Minibinder design against a Shewanella YwqK family antitoxin

The target was a toxin-antitoxin system YwqK family antitoxin from Shewanella.

Target sequence: MCRTISLLAILMTLVSGCSSTEQTVLFDDLQQRNGAIYYQDALYTGKFIDTDKQQRVRAKGYLKDGLLQGEVVSYDGHGRVTKSEHFKDGKPHGPITKFYADGTIEEQGQFHQGEAVGKWLLYYNNGALARESFHKNDRPDGQWTYFNEDGTIKQIRTYKNGQRI

Starting binder: MFDPDEAYVEPVTLRYRFRKDGEELYMTISVYRVRMPDDPNNPANDRELPSIAMAVLDFQIRFYRKNGYEVEKIGE

Modelled complex:
């Protein structure tokens, strides 16, 4: 309908550099339909924040075309980070770290296109390594080593395609 | 060869019920879990392994609770 914009209005909207409008919505205002997330009847692209009934932050993340994208950070009810995980096109993809309440690492590893892969590390709450594990195609694969708190080996198991060998 | 008292990995089926206003929905997933009978306080004991199923379940529970559903694990 409006074909013509004044030259001044065009110049005022032609800013240098890449402009991106970031918006943040409450998770409560998002709706899931057919496996994708909508805001006001449209696929949502942007940040979201999830809060509990006391308005405390429980998670922050990003959606692209209604699918989880990039980092999602989860919090306990005291503002401490409990988990950092990554998504691509709605699937787990990239590093994941879980934390104990004191902020030390509880577990870390990675996903590739939805599947747990590679080396995963699990720790005792005192920071000592409790387990080193390997995963392929979301399954146990390779050598799994369990440790005692003093760092000595407790147990070794080897897996192939999810089965002990 | 296999010692049942040492750590092992087992498949488990987790079942969840989502209830709102008298309606019920169910979700069932299959995951792997570590058991350590001789060291039950070990952080690895009774721990589900990472998987796409666990990540999907976690997100769905979060979404349904925000939409007023009561979510309960009802079995394995």
């Amino acid at each position: 309908m409006c074909r013509t914009i004044s030259l001044l209005a065009i110049l005022m909207t032609l800013v240098s550099g890449c402009s991106s409008t970031e918006q943040t919505v409450l998770f409560d205002d998002l709706q899931q339909r057919n496996g994708a997330i909508y805001y006001q009847d449209a696929l949502y692209t942007g940040k979201f924040i999830d809060t509990d009934k006391q308005q405390r932050v429980r998670a922050k993340g990003y959606l692209k075309d209604g699918l989880l994208q990039g980092e999602v950070v989860s919090y306990d009810g005291h503002g401490r980070v409990t988990k950092s995980e990554h998504f691509k096109d709605g699937k787990p993809h990239g590093p994941i770290t879980k934390f104990y309440a004191d902020g030390t690492i509880e577990e870390q590893g990675q996903f590739h296109q939805g599947e747990a892969v590679g080396k995963w590390l699990l720790y005792y709450n005192n920071g000592a390594l409790a387990r080193e594990s390997f995963h392929k195609n979301d399954r146990p694969d390779g050598q799994w080593t369990y440790f005692n708190e003093d760092g000595t080996i407790k147990q070794i198991r080897t897996y192939k395609n999810g089965q002990r060998i | 060869m296999f010692d049942p008292d040492e750590a092992y990995v087992e498949p488990v089926t987790l079942r969840y019920r989502f209830r709102k206003d008298g309606e019920e929905l169910y979700m069932t997933i299959s995951v792997y879990r570590v058991r350590m009978p001789d060291d039950p306080n070990n952080p690895a004991n009774d721990r589900e392994l990472p998987s796409i199923a666990m990540a999907v379940l976690d997100f769905q529970i979060r979404f349904y609770r925000k939409n007023g559903y009561e979510v309960e694990k009802i079995g394995e």

All structures and binding effects described here were predicted by computation, and none was measured in a laboratory.

The first step, I52R/A53G, increased predicted affinity over the starting binder. Like the isoleucine before it, Arg52 lay against target Gly114 and hydrogen-bonded through its backbone to target Asp138, though it gave up the contact with Pro92. Binder position 53 had no lasting contact either way, while nearby Ser51 came to rest on target Asp138. Neither mutation could be credited alone, and both were carried forward as the reference, the best design so far.

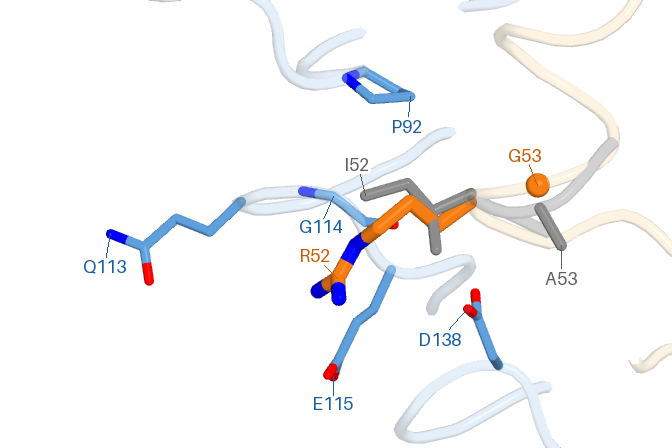
I52R/A53G near target Pro92, Gly114 and Asp138, with old side chains in gray, new ones in orange and target residues in blue. In every panel, a dashed line is a polar contact in that particular model; the text counts only contacts that most of the models share.

With E6N/N42K, predicted affinity decreased sharply, and the binder could no longer be placed reliably. In the reference, binder Glu6 formed a salt bridge with target Arg157, and Asn42 hydrogen-bonded to target Tyr124. Removing an acid and adding a lysine may have suited this region poorly, since the target also presents Lys154 there, but the uncertain model could not confirm that.

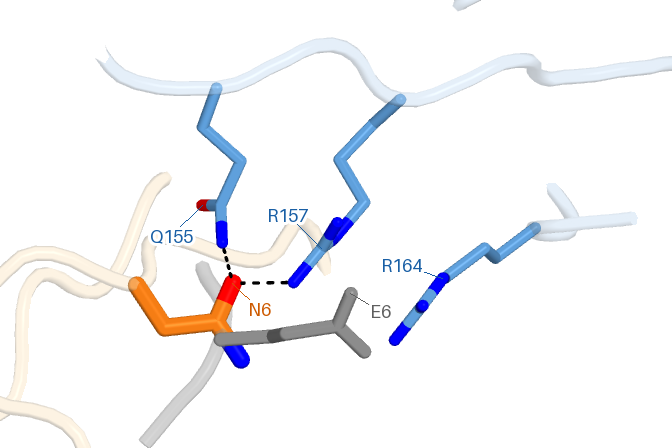
E6N with target Gln155, Arg157 and Arg164.

R52I/R62Y left predicted affinity about level, so the reference stood. The restored Ile52 still met target Gly114 and Asp138. Binder Tyr62 stayed against target Phe27 and replaced the arginine's salt bridge to Asp50 with a hydrogen bond. Arginine therefore seemed dispensable at both positions, unless the two mutations offset each other.

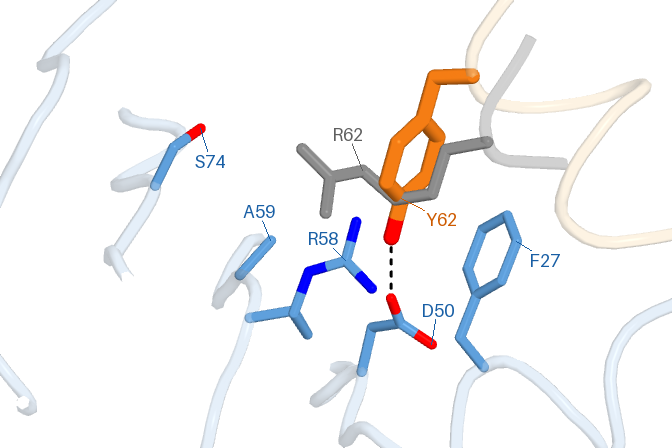
R62Y with target Phe27, Asp50 and Arg58.

The next step, E6L/F59I, also made little difference to predicted affinity. Binder Leu6 only grazed target Gln155 and Arg157, while Ile59 rested on target Phe87 where the phenylalanine had met Leu68. The Glu6 salt bridge appeared expendable, and the target's hydrophobic patch seemed to accept either greasy side chain.

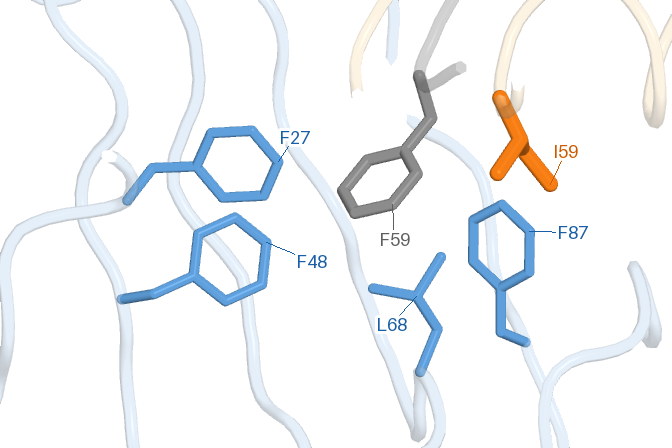
F59I among target Phe27, Phe48, Leu68 and Phe87.

Predicted affinity held steady with E6F/Y8F. Binder Phe6 lay against target Lys154, and Phe8 lost the tyrosine's faint contact with target Tyr159. The binder's Asp38 no longer paired with Lys154, but its Asp3 and Asp5 formed salt bridges to target Arg157, and Asp5 also reached Arg164. These neighbouring acids may have stood in for Glu6.

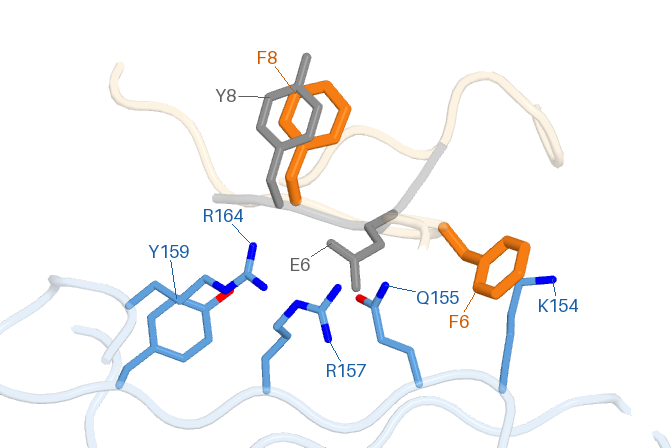
E6F/Y8F with target Lys154, Arg157 and Tyr159.

L49P/A55R brought a large decrease in predicted affinity. Binder Leu49 had nestled against target Pro140 and Trp144, and proline kept neither contact. Where Ala55 had touched target Pro92, the arginine put a positive charge near target Lys83. Binder Pro50 and Ser51 lost contacts too, so a stiffened loop, weaker hydrophobic packing and charge repulsion were all plausible causes.

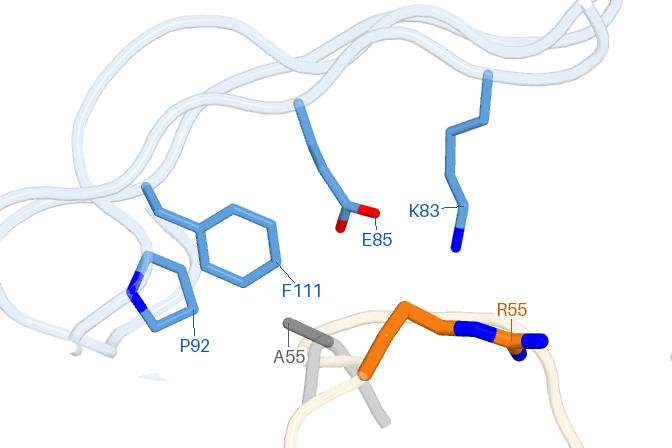
A55R with target Lys83, Glu85, Pro92 and Phe111.

For D39E/N42R, predicted affinity decreased steeply and no trustworthy binding position emerged. Binder Asp39 had sat against target Lys154, and Asn42 had bonded to Tyr124. Glutamate kept the charge at position 39, whereas position 42 again received a long, positive side chain. The repeated result suggested that this site favored a small, neutral polar residue, although no step changed it alone.

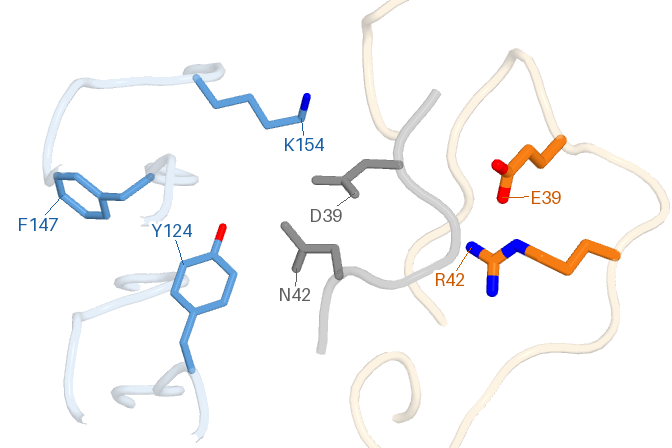
D39E/N42R laid onto the earlier design's pose, with target Tyr124, Phe147 and Lys154.

A7D/N67H increased predicted affinity. Binder Ala7 had lain on target Tyr146 and made a backbone hydrogen bond to Gln155. Asp7 instead hydrogen-bonded to target Tyr159 and sat against Arg164, a fitting environment for an acid, while binder Tyr8 took over Tyr146 and Gln155. In the binder's helix, Asn67 had only brushed target Leu30, but His67 hydrogen-bonded to the backbone of target Asp28 and Leu30. Either set of new bonds could have helped, and both mutations joined I52R/A53G in the new reference.

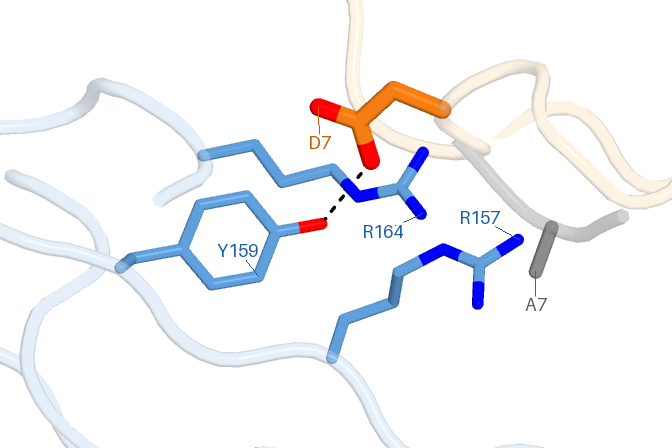
A7D with target Arg157, Tyr159 and Arg164, the old binder laid onto the new pose.

Predicted affinity decreased heavily with E6M/R47Y. Binder Met6 lost the backbone hydrogen bond that Glu6 now made to target Arg157. Binder Arg47, despite lying near target Lys98, had formed salt bridges with Glu106 and Glu107 and rested on Leu122. Tyrosine reached only Glu107, with no charge to offer it. Since position 6 had tolerated hydrophobic residues earlier, the loss of Arg47 was the likelier cause.

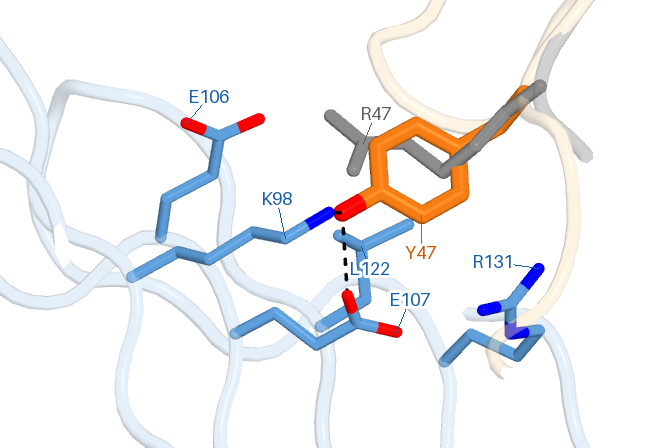
R47Y with target Lys98, Glu106, Glu107 and Leu122.

The step D38Y/S51N decreased predicted affinity. Binder Tyr38 exchanged the aspartate's salt bridge to target Lys154 for packing against that lysine and a hydrogen bond to Gln155. Asn51 touched target Asp138 much as serine had. Binder Asp7 also lost its bond to target Tyr159 and its contact with Arg164, so the cost may have extended beyond the missing charge pair.

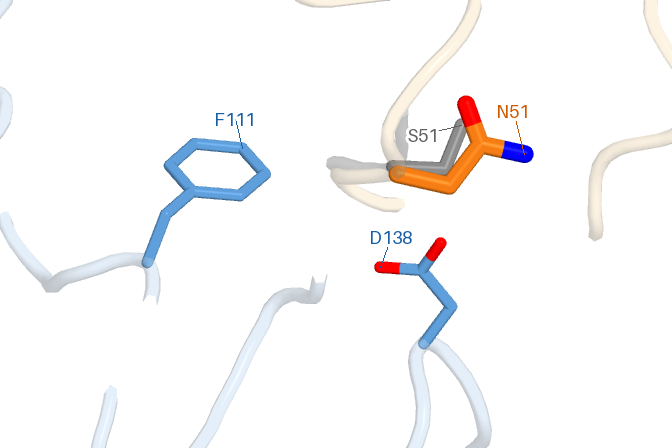
S51N with target Phe111 and Asp138.

E24A/S51D produced a much lower predicted affinity. Binder position 24 stayed clear of the target with either residue, whereas Asp51 placed a negative charge beside target Asp138, where serine had fitted. Repulsion was the simplest explanation, though binder Asp7 again slipped away from target Tyr159 and Arg164.

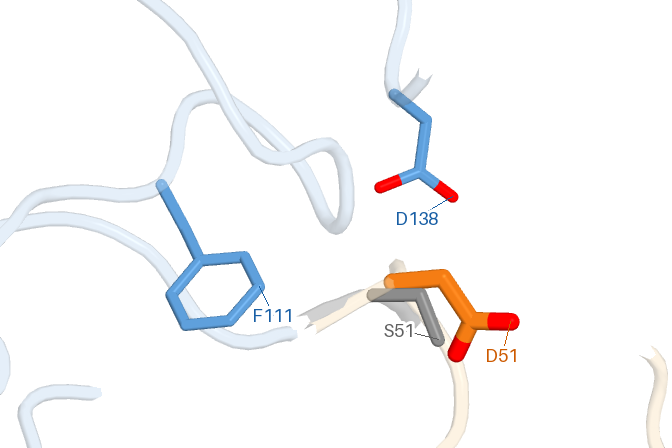
S51D with target Phe111 and Asp138.

With E6A/Y26F, predicted affinity was essentially unchanged. Binder Ala6 kept the backbone hydrogen bond to target Arg157 and added one to Arg164, while position 26 remained off the interface. This supported the view that the side chain at position 6 mattered little.

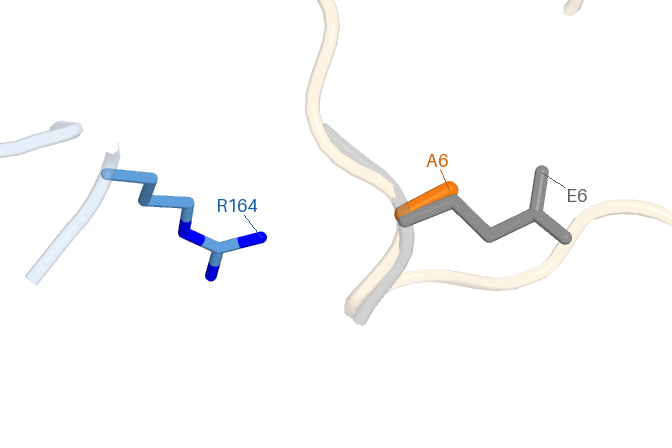
E6A with target Arg164.

A decrease in predicted affinity followed V34A/V56T. Binder Val34 had lightly touched target Arg131, Trp144 and Tyr146, and alanine skimmed only Arg131. Position 56 made no persistent contact as valine or threonine. Binder Ser51 left target Asp138, and Arg47 came near the like charge of target Arg131, but these modest shifts did not clearly explain the result.

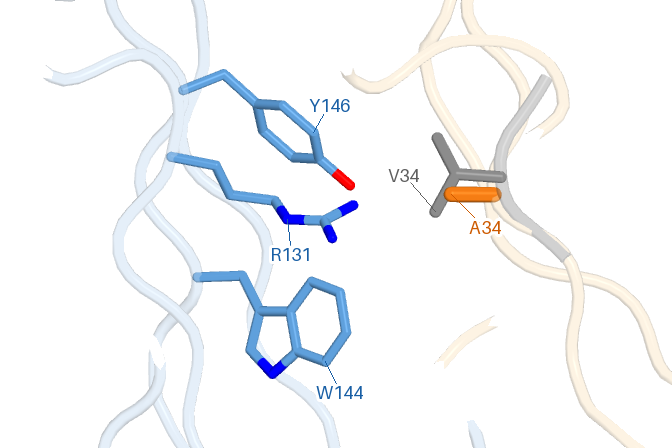
V34A with target Arg131, Trp144 and Tyr146.

V34Q/R47A decreased predicted affinity by a wide margin. Binder Gln34 turned the valine's light contacts into hydrogen bonds with target Arg131 and Tyr146. Ala47, however, was too short to reach Glu106, Glu107 or Leu122, and binder Asp7 lost its hold on target Tyr159 and Arg164. Both replacements of Arg47 had now accompanied large losses, which pointed to its salt bridges as an anchor, though Gln34 may have shared the blame.

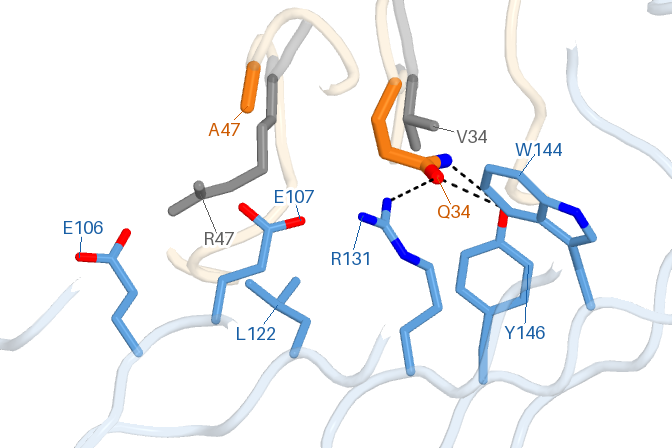
V34Q/R47A with target Glu106, Glu107, Leu122, Arg131 and Tyr146.

Predicted affinity decreased with F63W/K66L. Binder Trp63 kept the phenylalanine's contacts with target Phe27, Leu30, Gln31 and Gln32 and also reached Ile37. Leu66 still touched Phe27 and Asp28 but could not replace the lysine's salt bridges to target Asp28 and Asp50 or its hydrogen bond to the Thr51 backbone. Binder His67 also came away from Asp28. The lost polar bonds probably outweighed any benefit from the larger ring.

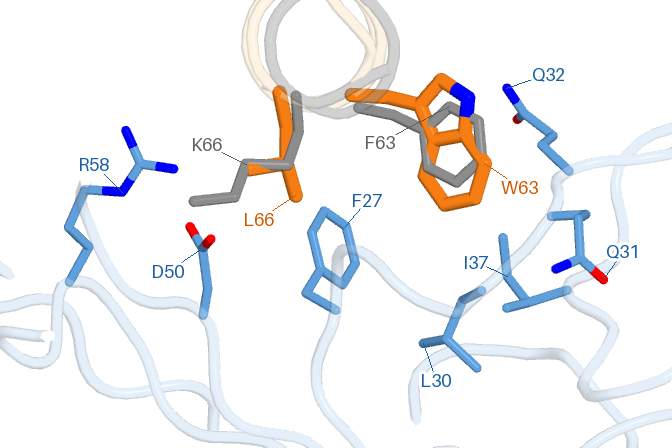
F63W/K66L with target Phe27, Leu30, Gln32, Ile37 and Asp50.

E24D/V56L had no appreciable effect on predicted affinity. Binder Asp24, like the glutamate, did not engage the target. Leu56 reached a little farther than valine, just brushing target Phe87, Gly90 and Pro92, apparently too lightly to matter. The reference was retained.

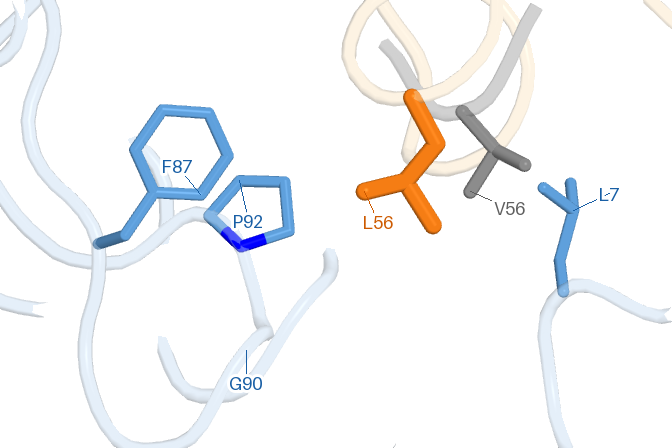
V56L with target Phe87, Gly90 and Pro92.

The best design overall carried A7D/I52R/A53G/N67H. Its predicted affinity was far higher than that of the starting binder, and its interface was modelled with confidence.

Final binder: MFDPDEDYVEPVTLRYRFRKDGEELYMTISVYRVRMPDDPNNPANDRELPSRGMAVLDFQIRFYRKHGYEVEKIGE

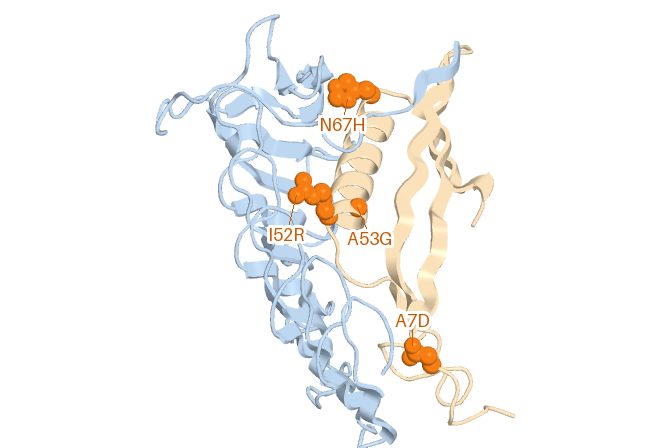
The whole final complex, with the target in pale blue, the binder in pale orange and side chains that differ from the start as orange spheres.

For this target, the predictions favor matched charges alongside hydrophobic packing, although the paired mutations leave each residue's share an inference. The binder is best served by arginine at 47 for target Glu106 and Glu107, lysine at 66 for target Asp28 and Asp50, and aspartate at 38 for target Lys154. Small polar residues suit binder positions 42 and 51, with asparagine facing target Tyr124 and serine beside Asp138. Binder Asp7, bonded to target Tyr159, and His67, bonded to the target backbone at Asp28 and Leu30, are worth keeping together, as are Arg52 and Gly53. The favored hydrophobic contacts are binder Leu49 on target Pro140 and Trp144, Pro50 on Trp120, and Phe59 and Phe63 around Phe27.

The predictions argue against uncharged residues at binder positions 38, 47 and 66, positive ones at 42 and 55, an acid at 51 and proline at 49. The valines at 34 and 56 are safer kept than made smaller or polar. Binder position 6 appears to accept varied side chains, and conservative changes at 24 and 26 look neutral.